# Substitutions in an antibody against a RelE/StbE toxin

The binder covers the N-terminal strand of its target, the mRNA interferase RelE/StbE from Actinomycetes, and the helical surface beside it. It is an antibody Fv, numbered sequentially along each chain. All structures and effects of sequence changes described here are inferred from computation, not measured.

Target: MSGWHLEITRDALKTLGKIDKPMRRRLQTAIDNLADNPRPNGVVALTSEPGYLRLRVGDYRVIYRVEDERLVVVVVDLGHRREIYDR

Starting antibody: VH: EVQLVESGGGLVKPGGSLRLSCAASGFNISDNPMHWVRQAPGKGLEWVSSIITVLSIIYYADSVKGRFTISRDNSGNSLFLQMNSLRVEDTAVYYCARTSFDTISLRQGNDADNWGQGTLVTVSS VL: QSVLTQTPSASGTPGQRVTISCSGSRSNIGRNDVYWFQQFPGAAPQLLIYRNNNRPSGVPARFSGSKSDTSASLAISGLRSEDEAHYYCAAGDSSGRASVFGGGTKVTVL

A model of the two together, with the target as the first chain:
Amino acid sequence: MSGWHLEITRDALKTLGKIDKPMRRRLQTAIDNLADNPRPNGVVALTSEPGYLRLRVGDYRVIYRVEDERLVVVVVDLGHRREIYDR
Amino acid sequence: EVQLVESGGGLVKPGGSLRLSCAASGFNISDNPMHWVRQAPGKGLEWVSSIITVLSIIYYADSVKGRFTISRDNSGNSLFLQMNSLRVEDTAVYYCARTSFDTISLRQGNDADNWGQGTLVTVSS
Amino acid sequence: QSVLTQTPSASGTPGQRVTISCSGSRSNIGRNDVYWFQQFPGAAPQLLIYRNNNRPSGVPARFSGSKSDTSASLAISGLRSEDEAHYYCAAGDSSGRASVFGGGTKVTVL
Repeated sequence: MSGWHLEITRDALKTLGKIDKPMRRRLQTAIDNLADNPRPNGVVALTSEPGYLRLRVGDYRVIYRVEDERLVVVVVDLGHRREIYDR
Repeated sequence: EVQLVESGGGLVKPGGSLRLSCAASGFNISDNPMHWVRQAPGKGLEWVSSIITVLSIIYYADSVKGRFTISRDNSGNSLFLQMNSLRVEDTAVYYCARTSFDTISLRQGNDADNWGQGTLVTVSS
Repeated sequence: QSVLTQTPSASGTPGQRVTISCSGSRSNIGRNDVYWFQQFPGAAPQLLIYRNNNRPSGVPARFSGSKSDTSASLAISGLRSEDEAHYYCAAGDSSGRASVFGGGTKVTVL
């Protein structure tokens, strides 16, 4: 019984919309799965930004946080691995 | 400054059609969830339809499903509501609204924080 | 249970505290954020409280929101004549594909 809501920042949403359709679908599926399990295997906590998690989807990375009190997963950034590291 | 201006309301007979427009300025309509909310004279607010433009996720109230179609023209920065098979109970002021929060819920929840002035649709014999 | 029930009216004199209730269920209010809207006669609604208990910029501190698993409340402390309006709660339903407004509460300032 998943009870987690998904939220996404406007900037991350714009980035998602610009990604080629096959990869966008993979990212959407991976993000949707966070509503069932906000901390899946292989997720990495960011040391440079405490409280944030990173999910890998092929060559792409999804940066998000979990707000346990609201049962909300907030996607704050996503992009190609080269672009995310510079952030 | 953000503005939303609705138009296209009027008097129409049951079974007829109208197309409502909402001209947006001060922001790019493709970047925000957009909504139609209506209010029958002397009654409360009723959510009608929403679109999360980037992902083309569209929701309709059960009362309008199959009769109303929400759409947008990003180049013209406008939102539309095509209303077919109109009924007397569709009589209302129709508001266009936007959600401008930095984070956007992918669940529908009536979180609009910018509203137009409304346009009146009257459906009567 | 996707219907949100509000008392139809509330009243007070200037300076009093008025509380407006919004009754729902665990499947709507309990799992979703609650929003409150203020509407003056002849005007469009305006967002008053978002995500249960937050005020947008420009909304006075005398307005406050709270919720439990099945209900939400809007409180107006220090009631003023300009608070005379209709107030609507709103939340998403259990499906996440639809949302509902409460029936509205008319606040009268005596």

Heavy CDR-H3 runs along the strand, making backbone hydrogen bonds with target L6, I8 and R10. CDR-H1 and CDR-H2 meet the helix from target L13 to G17, while the light chain reaches target H5 and R70. This design is the first lead, and each trial starts from the current lead.

## Trial 1: heavy L106D and light D33S

As a result of heavy L106D and light D33S, predicted affinity decreases. In the lead, heavy L106 rests against target L6 and I8, while light D33 forms a salt bridge with target R70 near the like-charged E7. The variant cannot be placed reliably. A charge on a hydrophobic patch or the missing salt bridge could be responsible.

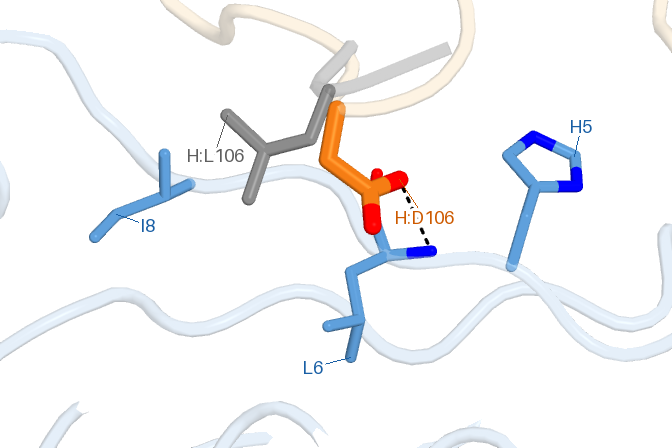
Heavy L106D beside target H5, L6 and I8, with the old side chain gray, the new one orange and target residues blue. Dashes in these pictures mark polar contacts in a single prediction; a bond that most other predictions lack is treated as absent in the text.

## Trial 2: heavy L106E

In terms of predicted binding, heavy L106E is a step backward from the current lead. No dependable pose emerges. Glutamate could still form leucine's backbone hydrogen bond, so the likelier problem is its carboxylate, which is costly to strip of water against target L6 and I8.

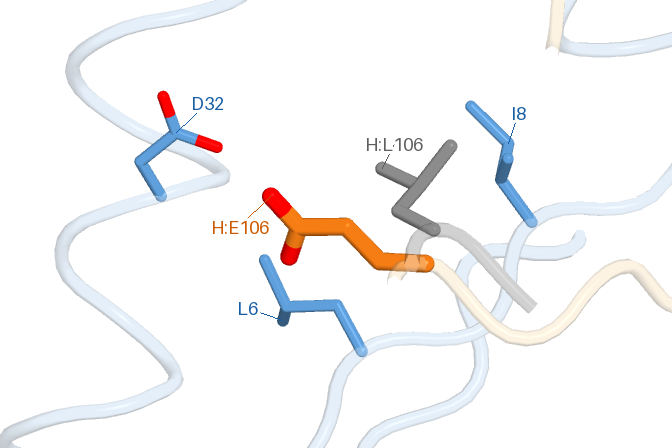
Heavy L106E with target L6, I8 and D32.

## Trial 3: heavy V54F

Against the current lead, the heavy V54F variant ties on predicted affinity. In CDR-H2, valine touches target L13 and G17, whereas phenylalanine touches L13 and K14. Heavy D31 trades its packing against target K14 for a backbone hydrogen bond to R10, and heavy D102 loses its salt bridge to R10. The ring seems to rearrange contacts without net benefit, and valine stays.

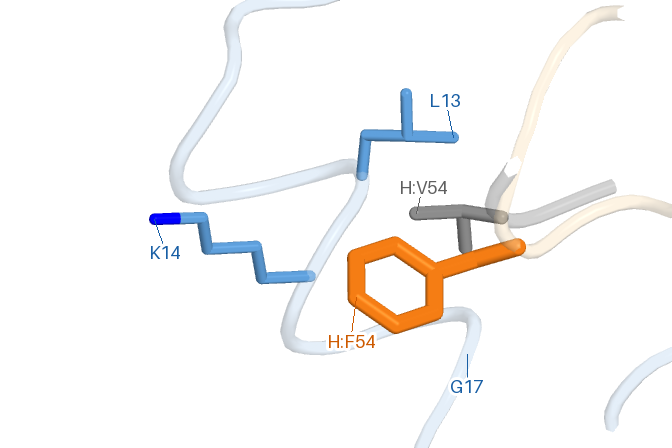
Heavy V54F with target L13, K14 and G17.

## Trial 4: heavy T103I and L106A

The modelled interaction between the target and the heavy T103I, L106A variant suffers badly. Its position on the target is uncertain. Isoleucine lacks the hydroxyl that heavy T103 offers target E7, and alanine is probably too short to cover target L6 and I8. The two effects cannot be separated here.

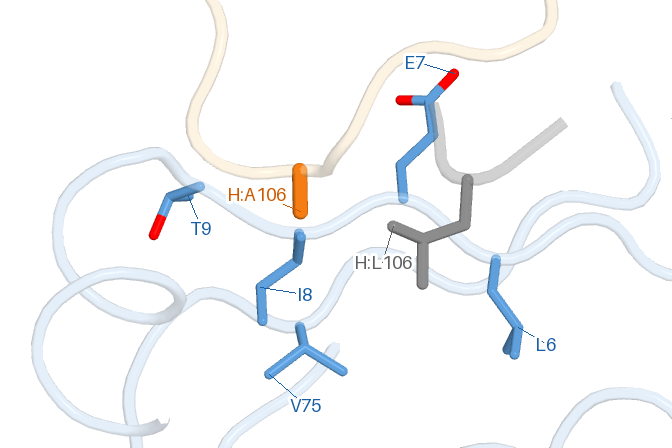
Heavy L106A, overlaid on the lead's pose, with target L6, E7, I8 and T9.

## Trial 5: heavy R107L

As a result of heavy R107L, predicted affinity decreases sharply. Arginine lies against target H5, but the leucine variant has no trustworthy pose. This CDR-H3 position may need a polar group, although the one packing contact does not explain so large a loss.

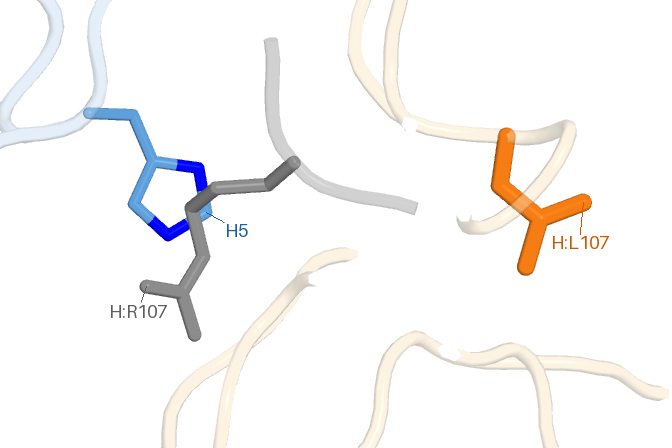
Heavy R107L, overlaid on the lead's pose, with target H5.

## Trial 6: heavy N32K, D102F and T103F with light N32Q

In terms of predicted binding, heavy N32K, D102F and T103F with light N32Q are a long step backward. The phenylalanines remove groups that bond to target R10 and E7, lysine brings positive charge near R10, and glutamine lengthens a side chain that hydrogen-bonds to target H5. Any of these could contribute, and the complex is too uncertain to say which.

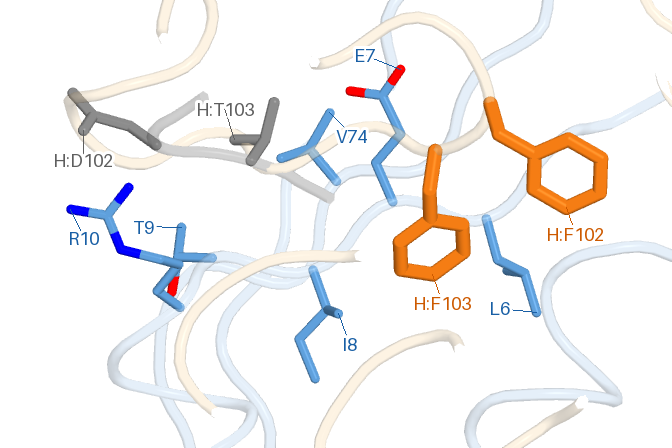
Heavy T103F and D102F, overlaid on the lead's pose, with target E7, T9, R10 and V74.

## Trial 7: heavy D31Y and S105T

Against the current lead, the heavy D31Y, S105T variant loses heavily on predicted affinity. Heavy D31 in CDR-H1 forms a salt bridge with target K14, and heavy S105 only grazes target L6 and E7. The variant removes that charge and adds a branch within CDR-H3. With no reliable pose, this trial alone cannot tell which matters.

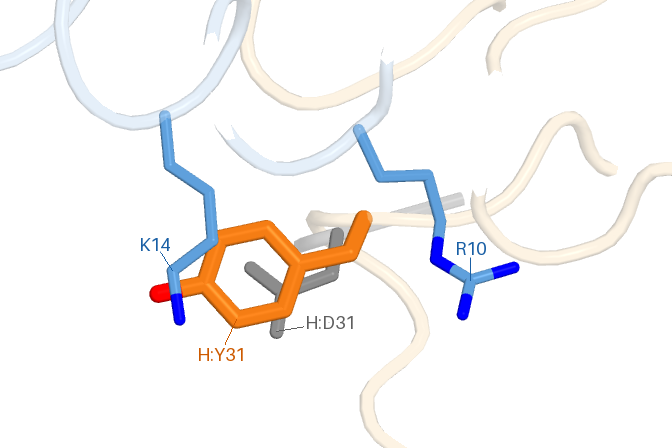
Heavy D31Y, overlaid on the lead's pose, with target R10 and K14.

## Trial 8: light R31L

The modelled interaction between the target and the light R31L variant is essentially unaffected. Both residues hydrogen-bond to target H5 through their own backbone, which probably explains why the side chain matters little at this CDR-L1 position. The lead keeps arginine.

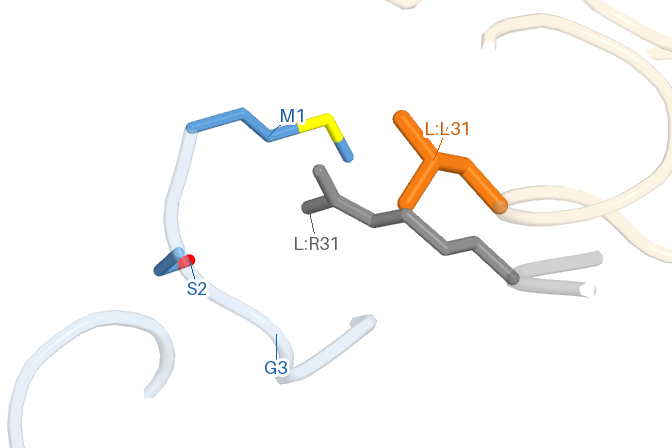
Light R31L with target M1, S2 and G3.

## Trial 9: heavy D31Y

As a result of heavy D31Y, predicted affinity increases greatly, and the substitution is carried forward. Tyrosine gives up the salt bridge but still lies against target K14, where a ring may suit lysine's long hydrocarbon stem. Heavy V54 takes over contact with target L16 from heavy L55, which gains a backbone hydrogen bond to target Q28. Heavy T103 loses its hydrogen bond to target E7 and its contact with T9.

Trial 7 differs only by heavy S105T, which implicates threonine in that loss, at least alongside tyrosine.

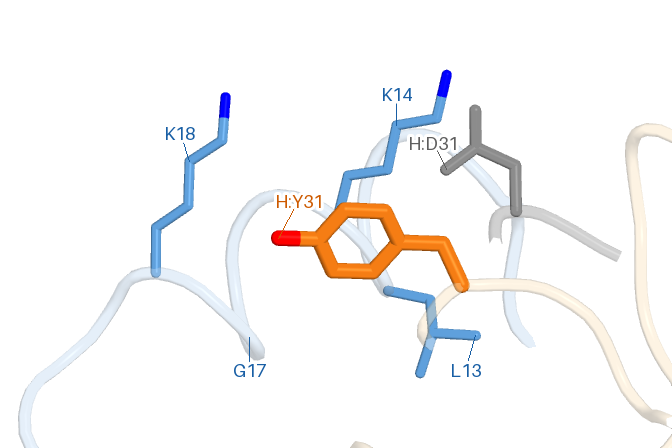
Heavy D31Y with target L13, K14, G17 and K18.

## Trial 10: heavy T103I

In terms of predicted binding, heavy T103I is a major step backward from the current lead. Threonine now simply leans on target E7, and the isoleucine variant cannot be positioned with confidence. With no hydrogen bond left to lose, the contacts offer little explanation.

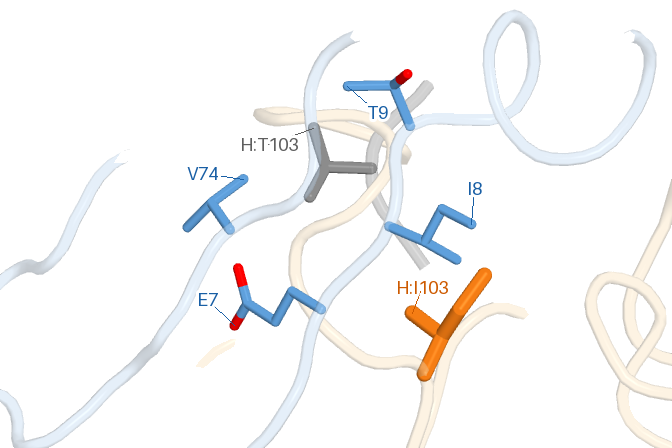
Heavy T103I, overlaid on the lead's pose, with target E7, I8, T9 and V74.

## Trial 11: heavy T103E and L106E

Against the current lead, the heavy T103E, L106E variant loses by a wide margin on predicted affinity. No credible pose is found. One glutamate would face the like charge of target E7, and the other repeats the unfavorable substitution of trial 2 against target L6 and I8. Both may contribute.

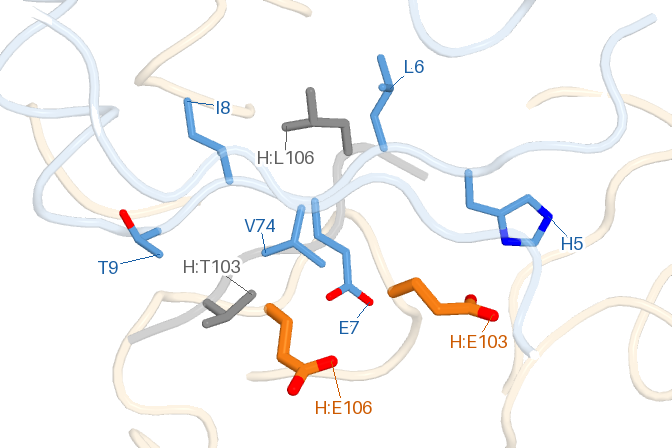
Heavy T103E and L106E, overlaid on the lead's pose, with target L6, E7, I8 and T9.

## Trial 12: heavy S30D and F101N

The modelled interaction between the target and the heavy S30D, F101N variant benefits, and both substitutions join the lead. Heavy position 30 makes no lasting target contact before or after, and heavy 101 keeps its backbone hydrogen bond to target R10. Elsewhere, light R51 gains a salt bridge with target E7. The benefit may therefore be indirect, and neither substitution can be credited alone.

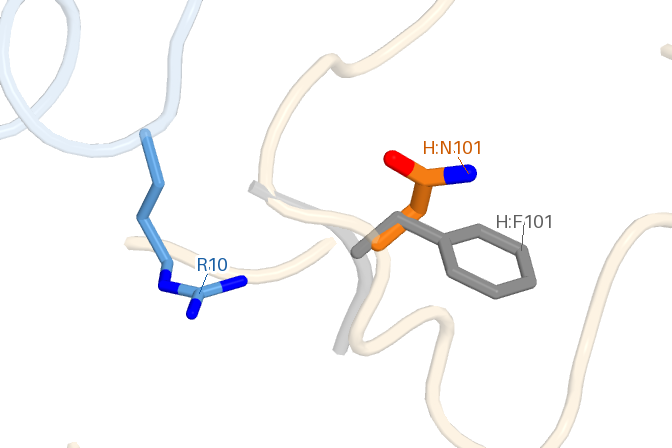
Heavy F101N with target R10.

## Trial 13: heavy I52S, L55D, R98G and T103A

As a result of heavy I52S, L55D, R98G and T103A, predicted affinity decreases steeply. The binding pose is unresolved. Aspartate replaces a leucine that sits against target L13, L16 and Q28, while serine and alanine shrink side chains near target L13 and E7. Glycine removes a like charge near target R10 but may loosen the base of CDR-H3. No single cause stands out.

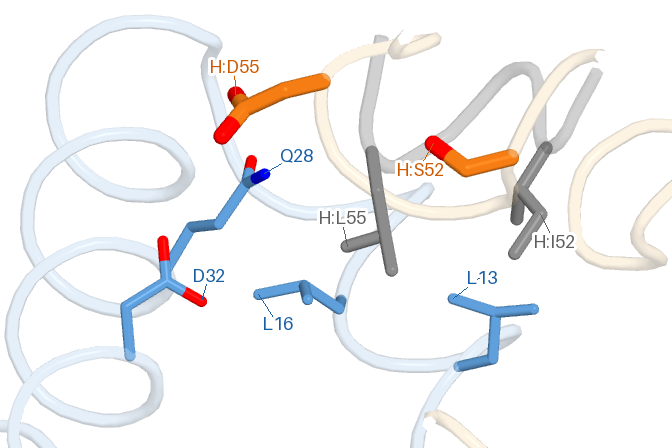
Heavy L55D and I52S, overlaid on the lead's pose, with target L13, L16, Q28 and D32.

## Trial 14: light P56A

In terms of predicted binding, light P56A is neither a gain nor a loss. Neither residue makes steady contact with the target from this CDR-L2 position, and proline stays.

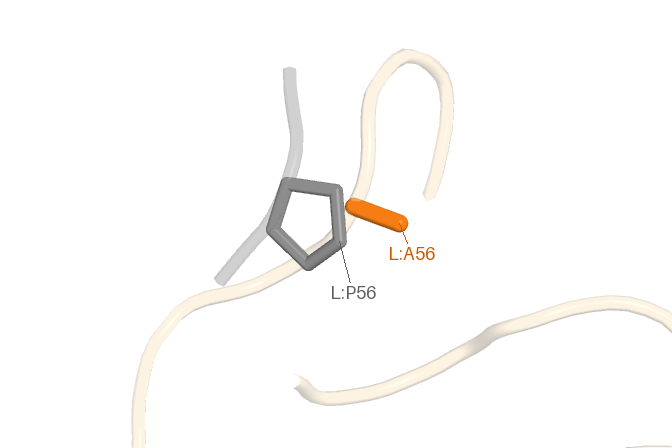
Light P56A, with no target residue close enough to be drawn.

## Trial 15: heavy R107T

Against the current lead, the heavy R107T variant wins on predicted affinity and takes its place. Arginine only rested on target H5. Threonine nestles against target H5 and L6, hydrogen-bonding to H5 and to the L6 backbone. Heavy Q108 also reaches H5, and heavy T99 gains a backbone hydrogen bond to target R10. A short side chain with a hydroxyl seems to suit the strand edge, offering bonds that the leucine of trial 5 could not.

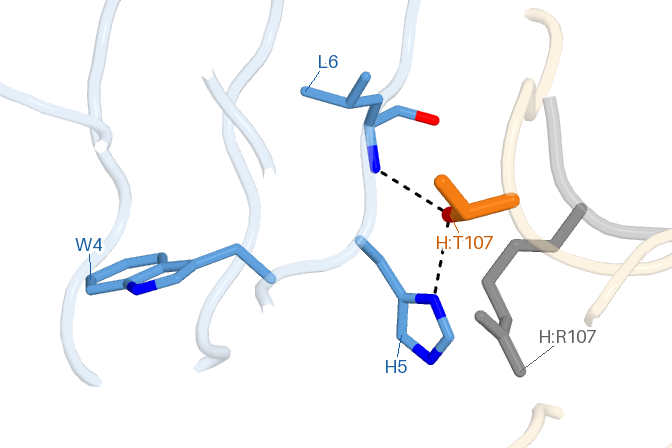
Heavy R107T with target W4, H5 and L6.

## Trial 16: heavy I52F

The modelled interaction between the target and the heavy I52F variant suffers, so isoleucine stays. It brushes target L13, whereas phenylalanine finds no steady contact, and heavy N32 and T99 lose their hydrogen bonds to target R10. The larger residue may displace the neighboring loops.

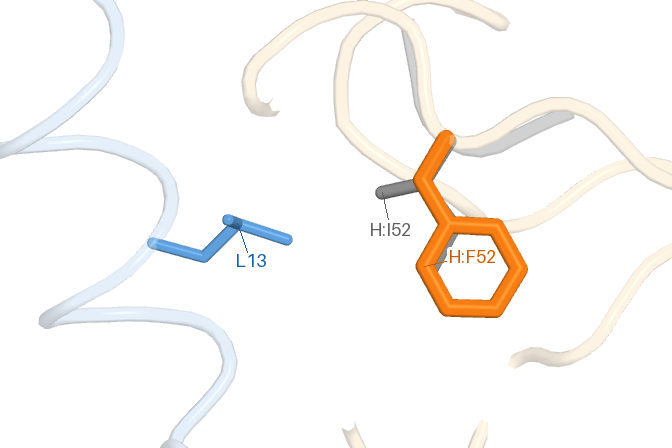
Heavy I52F with target L13.

## Trial 17: heavy Y31W

As a result of heavy Y31W, predicted affinity decreases, and tyrosine stays. Tryptophan keeps the backbone hydrogen bond to target R10 and the packing against K14, and also reaches G17. These contacts do not explain the loss, and they show that touching more of the target need not help.

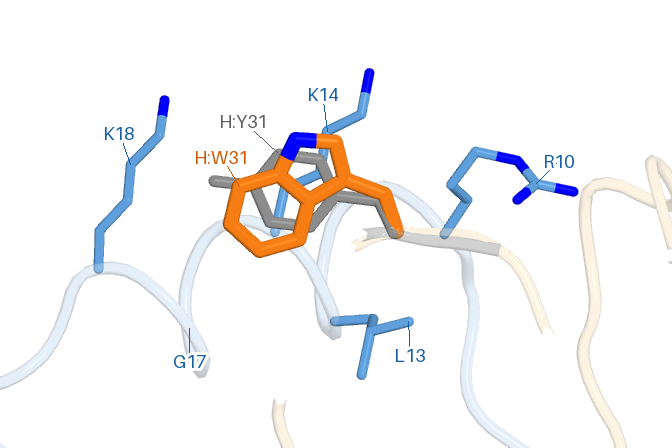
Heavy Y31W with target R10, K14 and G17.

## Trial 18: heavy L55Y, N101S, T103I and G109P

In terms of predicted binding, heavy L55Y, N101S, T103I and G109P together are an improvement, and all are kept. Tyrosine leaves target L13 but holds L16 and Q28, reaches D32, and adds hydrogen bonds to D32 and the Q28 backbone. Its ring and hydroxyl plausibly suit this partly hydrophobic, partly polar surface.

Serine preserves the backbone bond to target R10, isoleucine touches T9 as well as E7, and proline has no steady target contact. Heavy V54 and I104 gain packing against target L16 and I8, respectively, while heavy Y31 and light R31 lose hydrogen bonds to target R10 and S2.

No substitution can be singled out. Heavy T103I alone was strongly unfavorable in trial 10, so its effect either depends on context or is outweighed here.

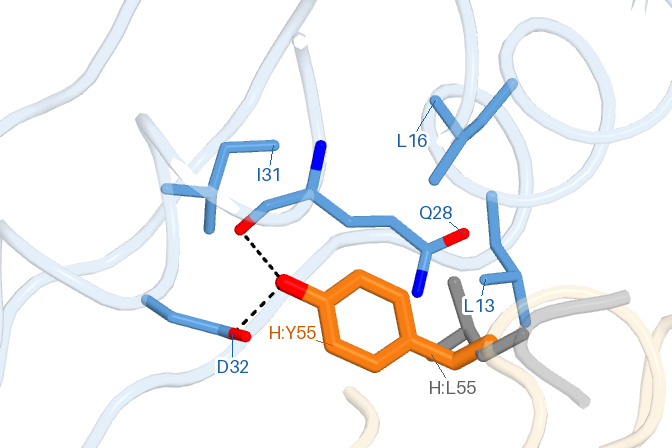
Heavy L55Y with target L13, L16, Q28, I31 and D32.

## The resulting antibody

The trial 18 variant is the best overall, with a confidently modelled interface and much stronger predicted binding than the starting antibody. It carries heavy S30D, D31Y, L55Y, F101S, T103I, R107T and G109P, and an unchanged light chain.

Final antibody: VH: EVQLVESGGGLVKPGGSLRLSCAASGFNIDYNPMHWVRQAPGKGLEWVSSIITVYSIIYYADSVKGRFTISRDNSGNSLFLQMNSLRVEDTAVYYCARTSSDIISLTQPNDADNWGQGTLVTVSS VL: QSVLTQTPSASGTPGQRVTISCSGSRSNIGRNDVYWFQQFPGAAPQLLIYRNNNRPSGVPARFSGSKSDTSASLAISGLRSEDEAHYYCAAGDSSGRASVFGGGTKVTVL

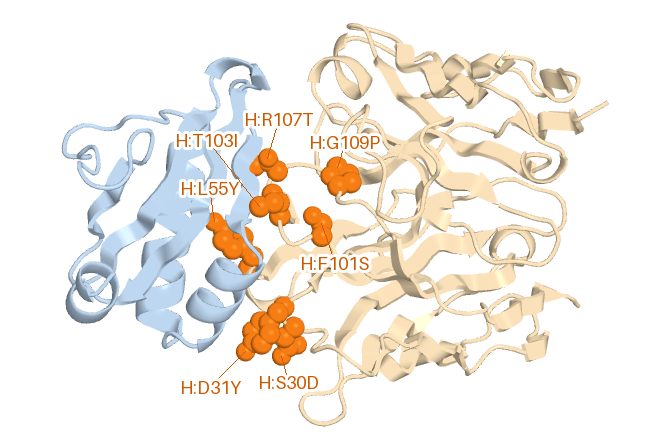
The final complex, with the target pale blue, the binder pale orange and side chains that differ from the start as orange spheres.

## What this target wants from a binder

The predictions favor a CDR-H3 that pairs with the target strand through the backbones of heavy D102, I104 and L106. Along it, they favor leucine at heavy 106 against target L6 and I8, and a small hydrogen-bonding threonine at heavy 107 beside target H5. The favored design also retains salt bridges from heavy D102 to target R10 and from light R51 to target E7, though neither is tested alone.

On the helices, they favor tyrosine at heavy 31 against target K14, over both aspartate and tryptophan. Tyrosine at heavy 55 fits target L16, Q28 and D32, with support only from a combined change. Heavy 54, light 31 and light 56 tolerate the substitutions tried.

The predictions discourage acidic residues at heavy 106, leucine at heavy 107, phenylalanine at heavy 52, and threonine at heavy 105 alongside heavy Y31. Heavy 103 calls for caution, since isoleucine is favored there only in company with other substitutions.